The target is large ribosomal subunit protein uL5.

Target sequence: MADKYTPRLKGKYDAEIAAAMQAKFGYKNALEIPRIEKITLNMGVGEASQDKKKVTTAAAEMELIAGQKPVITKAKKSIAQFKLREGMPIGCKVTLRRERMYEFLDRLITIAMPRIRDFRGLNPKSFDGRGNYAMGLKEQIIFPEISYDQIEKVRGMDIIVTTTAKTDDEARELLRLFGFPFPQDAAEQQQAA

Starting minibinder: GPPKINIIHKPNPKDPKKAFIYFQPLDPNLKYDPSKTYTIKLKGARVEKIRALKNNVLQLTVKGDKPVSREERYRFAKQAKRQLIKLLQ

Here is the predicted structure of the unmutated complex.
């Protein structure tokens, strides 16, 4: 079989990450080995009650970043304090699975994260106790497809990585093996020195 | 063996003939030289723009003669990779 395309990080998982996880945690069968299930990107647009076009603009930026059309999120209830009505667009989200998920993950780690200002690594404690990781990005412009000269506003987004791991320790190791830049802890730094 | 270069690519959702392809050499001694003009020629597409990014990443904006599938993006990436290896040495 000649050079069939597979996303780089999917290939890495199949070739080395799954085996490394099994060696570290002692899984009895392949179905128990943790994997990434999906990645969800979400933007809330706080000024949507005053300018609904800003939701459309945010969705267009998210589509360019993800390579997949997002869905518009809408208000579930009217909230007079925030001038929101039921059904009003308030943000956007996209869920990435399979090939698109691995391709986005690679872009996030390799291209976007190095562009974060004063980046000191990801918080290794931002897991939910069930093996899912959440991170916030403050600026969409860390993705090079977004031109600072052409945006109306610098916007943040939330990224949630859902895994099949049952514990945070397993999920953290899984994400570390994929290349998540968690800071080296002090004990490991002392041993390396 | 030839130097390892990470290949990353994505579609342009606004134009099915366009795509972005990213190259990151894994050898830390292979670096993009911003004073040098790089020319990449592709069969079935043209390179509209080449842009240096942080972390020694080179971004190619490509436009195919026909809509560019995931497999076609990879084919163009391999053609560009071979040329980049020669240009970086």
């Amino acid at each position: 079989m000649a050079d069939k395309y597979t996303p780089r990080l999917k290939g890495k998982y199949d070739a080395e990450i799954a085996a490394a996880m099994q060696a570290k945690f002692g899984y009895k069968n392949a179905l128990e080995i943790p994997r990434i299930e999906k990645i969800t990107l979400n933007m809330g647009v706080g000024e949507a009650s005053q300018d609904k076009k800003k939701v459309t603009t945010a969705a267009a930026e998210m589509e360019l970043i993800a390579g997949q059309k997002p869905v518009i999120t809408k208000a579930k209830k009217s909230i007079a304090q925030f001038k929101l009505r039921e059904g009003m667009p308030i943000g956007c989200k996209v869920t990435l699975r399979r090939e698109r998920m691995y391709e986005f993950l690679d872009r996030l780690i390799t291209i976007a994260m190095p562009r974060i200002r004063d980046f000191r690594g990801l918080n290794p404690k931002s897991f939910d106790g069930r093996g899912n990781y959440a991170m916030g990005l403050k600026e969409q412009i860390i993705f090079p497809e977004i031109s600072y000269d052409q945006i109306e506003k610098v916007r943040g987004m939330d990224i949630i990585v859902t895994t099949t791991a049952k514990t945070d320790d397993e999920a953290r190791e899984l994400l570390r093996l994929f290349g998540f830049p968690f800071p080296q802890d002090a004990a490991e730094q002392q041993q390396a020195a | 063996g030839p130097p390892k270069i990470n290949i990353i690519h994505k579609p342009n959702p606004k134009d099915p003939k366009k795509a972005f392809i990213y190259f990151q050499p894994l050898d830390p001694n292979l670096k993009y030289d911003p004073s040098k003009t790089y020319t990449i020629k592709l069969k079935g597409a043209r390179v509209e723009k080449i842009r240096a990014l942080k972390n020694n990443v080179l971004q190619l904006t490509v436009k195919g003669d026909k809509p560019v599938s995931r497999e076609e993006r990879y084919r163009f990436a391999k053609q560009a990779k071979r040329q980049l290896i020669k240009l970086l040495q």

All structures and outcomes here are computational predictions, not measurements.

## Variant 1: positions 6 and 78

Modeling suggests that, with Asn6→Arg and Lys78→Leu, the binder roughly retains its affinity. On the first strand, Arg6 adds a hydrogen bond to target Thr110 but puts a positive charge beside target Arg8. On the helix, Leu78 gives up a salt bridge to target Asp3. These effects may be small or may cancel. The starting design remains the reference, the best design so far.

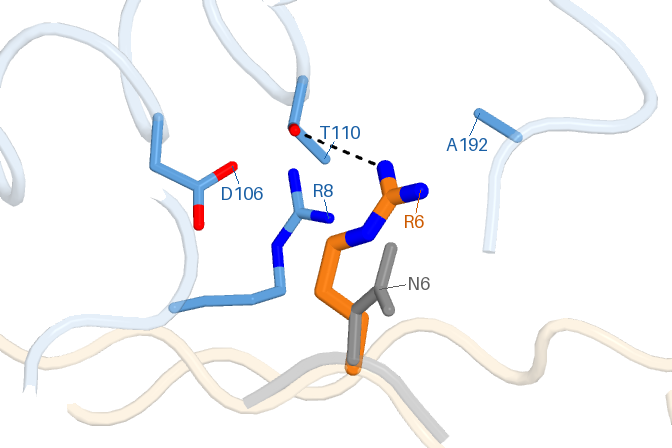
Binder Asn6→Arg, with the old side chain gray, the new one orange, and target residues including Arg8 and Thr110 blue. Here and below, any dashes link polar atoms that lie close in one sampled model; the text goes by what most predictions agree on, which may be fewer bonds.

## Variant 2: position 10

Lys10→Asn, compared with the reference, produces much tighter predicted binding. This loop residue trades a salt bridge with target Glu145 for hydrogen bonds to target Arg107 and Glu145, keeping its bond to the backbone of target Leu64. Binder His9 gains a backbone hydrogen bond to Arg107, while binder Pro13 loses contact with Leu64. A short, neutral amide probably suits a site between opposite charges better than a long cation does. The substitution is carried forward.

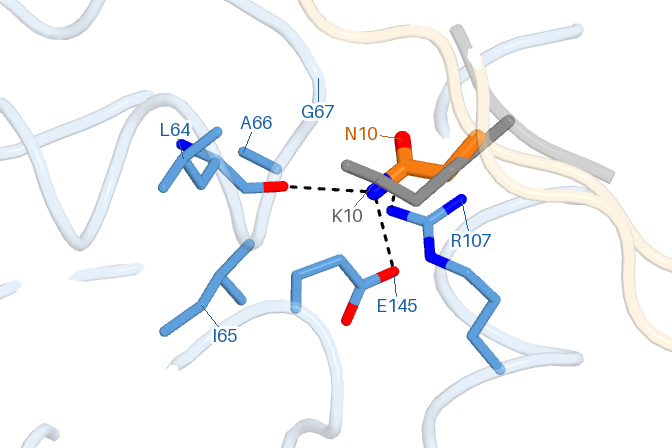
Binder Lys10→Asn with target Leu64, Arg107 and Glu145.

## Variant 3: positions 55 and 59

Introducing Asn55→Leu and Gln59→Val sharply lowers predicted affinity. Leu55, in a loop, rests against target Pro114 as asparagine does. On the fourth strand, Val59 settles against target Pro144, which glutamine only grazes. Binder Pro13 and Tyr22 also gain packing, so the contacts do not explain the loss. Neither substitution is kept.

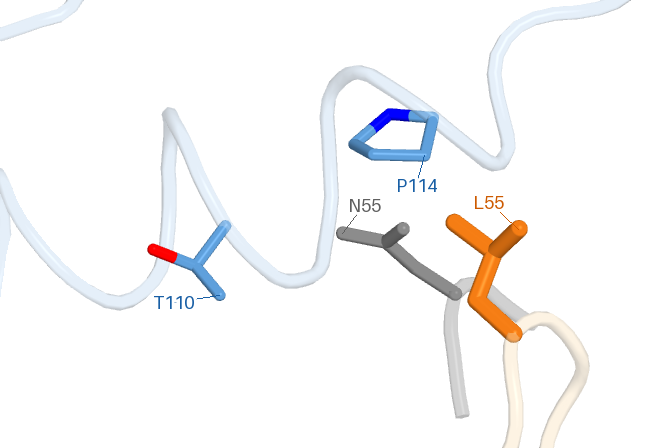
Binder Asn55→Leu with target Thr110 and Pro114.

## Variant 4: positions 11 and 86

Modeling suggests that, upon Pro11→Gly and Lys86→Glu, the binder gains affinity. Gly11 gives up proline's contact with target Gly67, and helix position 86 has no lasting target contact with either side chain. A more flexible loop or a shift in overall charge might help, but the contacts offer no explanation. Both substitutions enter the reference.

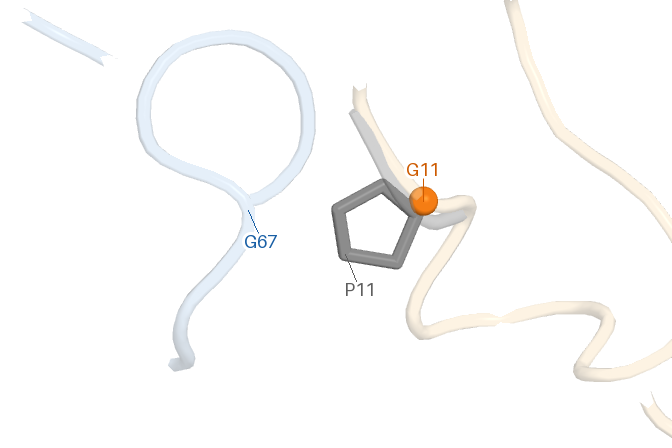
Binder Pro11→Gly with target Gly67.

## Variant 5: positions 13 and 22

Pro13→Thr and Tyr22→Arg produce far looser predicted binding than the reference, and the variant cannot be placed reliably on the target. In the reference, loop residue Pro13 touches target Glu63 and Gly67. Tyr22, on the second strand, lies against target Ile111 and Pro144 and hydrogen-bonds to target Glu145. Putting a charge on that nonpolar patch could be costly, though Thr13 may also be responsible. Both substitutions are dropped.

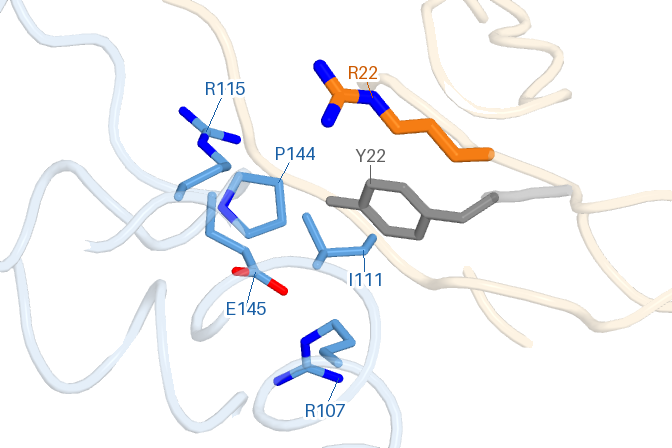
Binder Tyr22→Arg with target Ile111, Pro144 and Glu145.

## Variant 6: positions 10 and 54

Introducing Asn10→Leu and Lys54→Gln lowers computed affinity. Leu10 touches target Arg107 and Glu145 but cannot form the amide's hydrogen bonds. Binder His9 also loses its backbone bond to Arg107 and its contact with target Glu103. Gln54, on the third strand, adds a hydrogen bond to target Arg115. The lost polar contacts around position 10 are a plausible cause, though the pair is not separated. The reference stands.

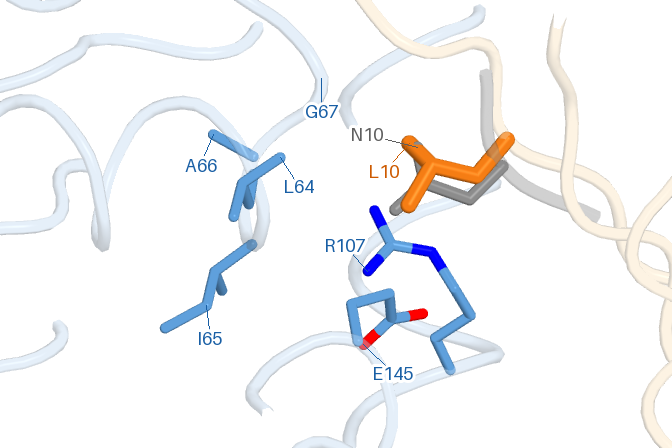
Binder Asn10→Leu with target Leu64, Arg107 and Glu145.

## Variant 7: positions 6 and 70

Modeling indicates that, with Asn6→Arg and Arg70→Tyr, the binder loses affinity. Arg6 replaces a hydrogen bond to target Arg8 with a close approach of like charges. On the helix, Tyr70 still contacts target Tyr5 and Glu103, but the salt bridge to Glu103 becomes a hydrogen bond. Either change could weaken the electrostatic match, and neither is kept.

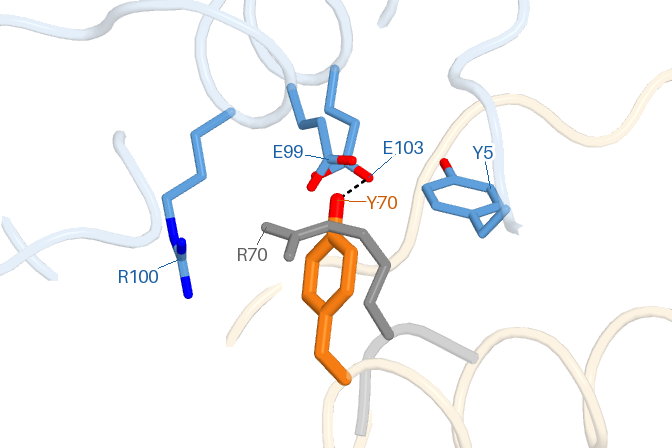
Binder Arg70→Tyr with target Tyr5, Arg100 and Glu103.

## Variant 8: positions 20 and 70

Phe20→Lys and Arg70→His, compared with the reference, give looser predicted binding. On the second strand, Phe20 lies against target Glu145, whereas lysine hardly reaches it despite the complementary charge. His70 keeps contact with target Tyr5 but loses the salt bridge to target Glu103. Lost packing and lost charge pairing may both contribute. The reference is unchanged.

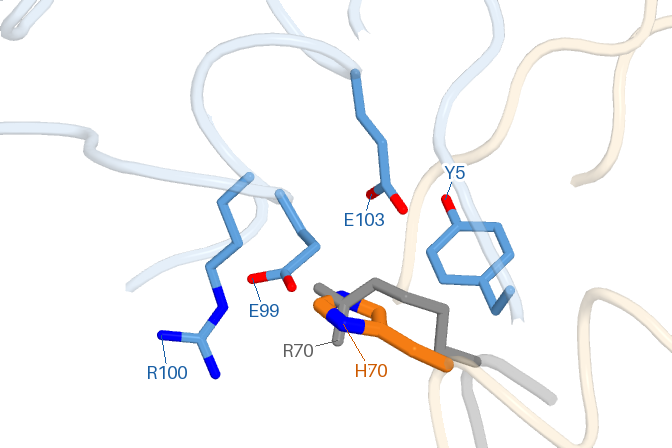
Binder Arg70→His with target Tyr5, Arg100 and Glu103.

## Variant 9: position 78

Introducing Lys78→Leu alone keeps predicted affinity about level. The salt bridge to target Asp3 disappears, as in variant 1, and leucine makes no stable contact in its place. That bridge therefore seems to contribute little, as is common for charge pairs exposed to water. The reference keeps Lys78.

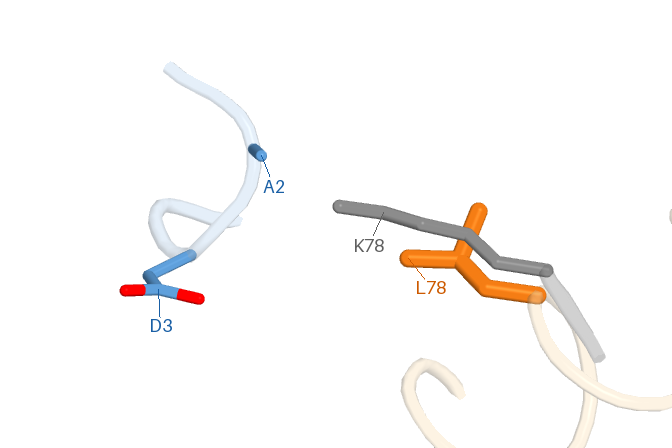
Binder Lys78→Leu with target Ala2 and Asp3.

## Variant 10: position 55

Modeling suggests that, upon Asn55→Trp, the binder loses much of its affinity, and no dependable bound arrangement emerges. In the current reference, Asn55 hydrogen-bonds to the backbone of target Thr110 and sits against target Pro114. A bulky indole probably cannot reproduce that close polar fit, a reading compatible with the leucine in variant 3. Asn55 stays.

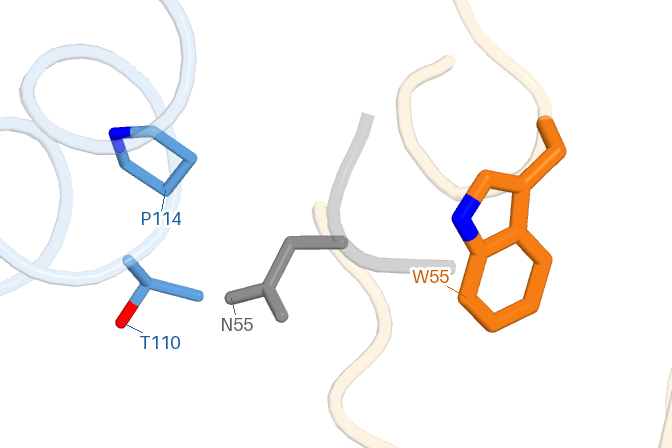
Binder Asn55→Trp, overlaid on the reference pose, with target Thr110 and Pro114.

## Variant 11: positions 6 and 54

Asn6→Tyr and Lys54→Phe produce much looser computed binding than the reference, with the binder's placement left uncertain. In the reference, Asn6 hydrogen-bonds to target Arg8 and Lys54 lies along target Arg115. Aromatic rings may fit poorly at one or both polar sites, but there are no trustworthy new contacts to judge by. Neither substitution is adopted.

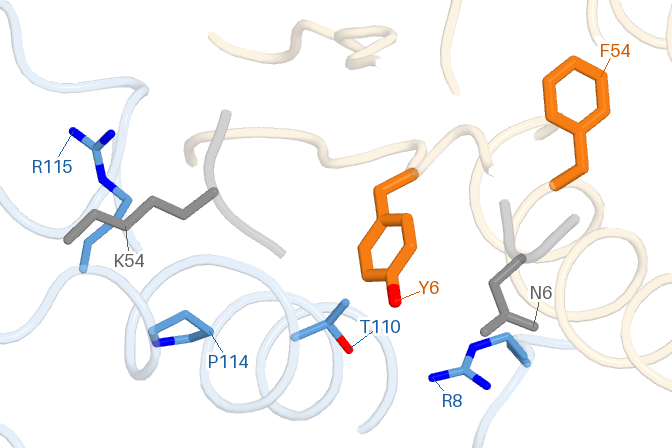
Binder Asn6→Tyr and Lys54→Phe, overlaid on the reference pose, with target Arg8, Thr110, Pro114 and Arg115.

## Variant 12: position 10

Introducing Asn10→Arg greatly lowers predicted affinity. Arg10 forms a salt bridge with target Glu145 and hydrogen-bonds to the backbones of target Leu64 and Ile65. However, it brings positive charge close to target Arg107, and binder His9 loses its backbone bond to Arg107 and its contact with target Glu103. That backbone bond is also absent with lysine or leucine at position 10, suggesting that asparagine lets the neighboring chain seat better. Asn10 is retained.

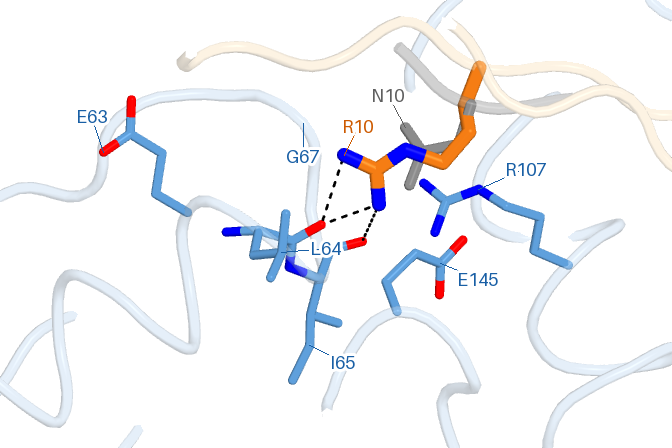
Binder Asn10→Arg with target Leu64, Ile65, Arg107 and Glu145.

## Variant 13: position 70

Modeling indicates that, upon Arg70→Glu, the binder loses affinity. The salt bridge with target Glu103 gives way to neighboring negative charges, and packing against target Tyr5 disappears. Binder His9 also loses contact with Glu103, while binder Val57 gains contact with target Ile111. Together with the tyrosine and histidine variants, this single substitution suggests that position 70 benefits from a positive charge that reaches Glu103. Arg70 stays.

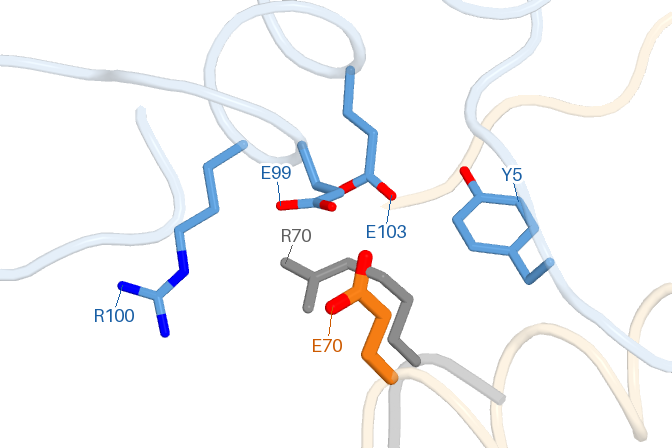
Binder Arg70→Glu with target Tyr5, Arg100 and Glu103.

## Variant 14: positions 8 and 74

Ile8→Asn and Tyr74→Thr, compared with the reference, yield looser predicted binding. On the first strand, Ile8 nestles among target Asp106, Arg107, Thr110 and Ile111. Asn8 keeps only Arg107 from that group and adds a hydrogen bond to the backbone of target Glu103. On the helix, Thr74 still touches target Tyr5. Reduced packing at position 8 may outweigh the contacts gained elsewhere, although the smaller Thr74 could also matter. The reference stands.

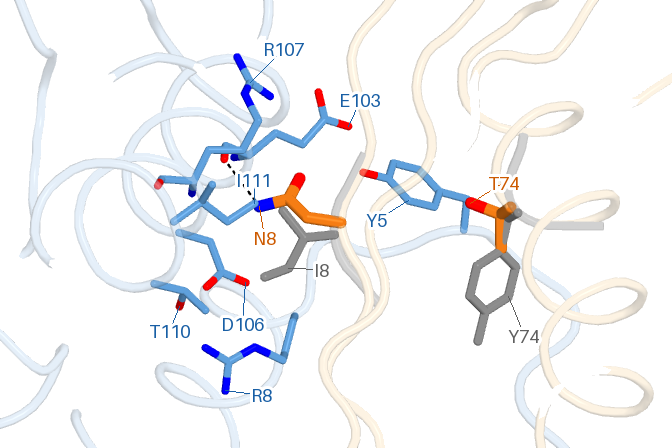
Binder Ile8→Asn and Tyr74→Thr with target Tyr5, Glu103, Asp106, Arg107, Thr110 and Ile111.

## Variant 15: positions 12 and 81

Introducing Asn12→Arg and Lys81→Glu raises predicted affinity. Loop residue Asn12 only brushes target Leu64. Arg12 forms a salt bridge with target Glu63, a backbone-to-backbone hydrogen bond with Leu64 and a bond to the backbone of target Gly67, despite lying near target Arg100. Binder Val57 gains contact with target Ile111, while binder His9 and Asn10 lose their hydrogen bonds to target Tyr5 and Leu64, respectively.

Helix position 81 makes no persistent target contact before or after. The new loop contacts offer a likely explanation, but a contribution from Glu81 cannot be excluded. Both substitutions are carried forward.

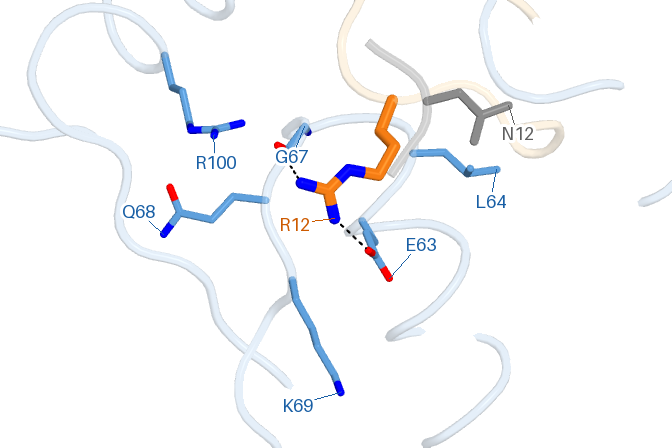
Binder Asn12→Arg with target Glu63, Leu64, Gly67 and Arg100.

## Variant 16: positions 6 and 55

Modeling suggests that, with Asn6→Gln and Asn55→Val, the binder suffers a large loss of affinity. Gln6 keeps contact with target Arg8 and adds a hydrogen bond to it. Val55 touches target Ile111, Pro114 and Arg115 but loses the bond to the backbone of target Thr110. Elsewhere, binder Arg12 loses its salt bridge to target Glu63. Gln6 may share responsibility, but the result fits a preference for asparagine over hydrophobic residues at position 55. Neither substitution is kept.

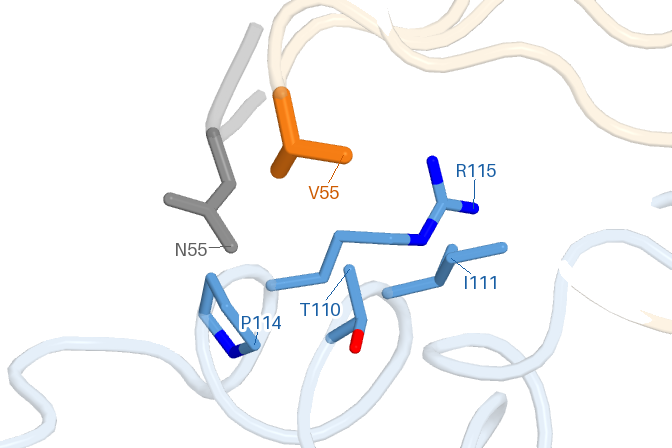
Binder Asn55→Val with target Thr110, Ile111, Pro114 and Arg115.

## Final design

The best design is variant 15, which carries Lys10→Asn, Pro11→Gly, Asn12→Arg, Lys81→Glu and Lys86→Glu. It is predicted to bind much more tightly than the starting design, and its interface is modeled with confidence.

Final sequence: GPPKINIIHNGRPKDPKKAFIYFQPLDPNLKYDPSKTYTIKLKGARVEKIRALKNNVLQLTVKGDKPVSREERYRFAKQAERQLIELLQ

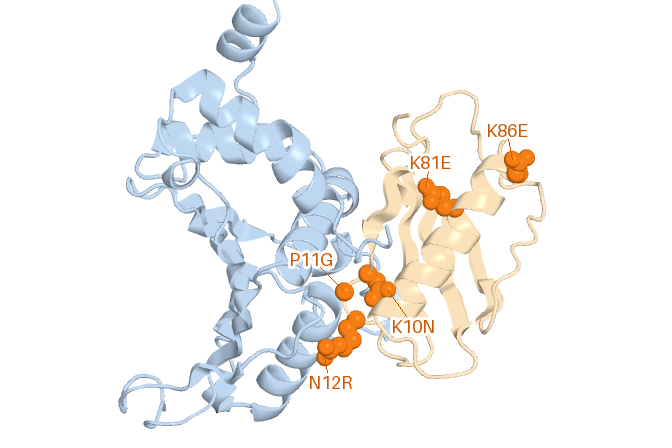
The final complex, with the target pale blue, the binder pale orange and side chains that differ from the start as orange spheres.

## What this target wants

Every predicted gain includes a change in the binder loop at positions 10 to 12. The clearest preference is for small, neutral, polar asparagine at 10, near target Arg107, although in the final model it retains only a backbone hydrogen bond. The predictions also favor Gly11, whose backbone ends up bonded to target Glu145, and Arg12, paired with target Glu63. Each of those two is tested only alongside a helix substitution.

Beyond that loop, the predictions favor keeping binder Asn55 against the backbone of target Thr110 and a positive Arg70 opposite target Glu103. Paired substitutions more tentatively support hydrophobic Ile8 against the target helix bearing Ile111, and aromatic Phe20 and Tyr22 near target Glu145. The salt bridge from binder Lys78 appears dispensable.

The predictions disfavor long cations at binder position 10, negative charge at 70, and bulky or hydrophobic residues at 55. Added packing or an extra salt bridge does not ensure tighter predicted binding, particularly when it displaces a hydrogen bond involving the backbone.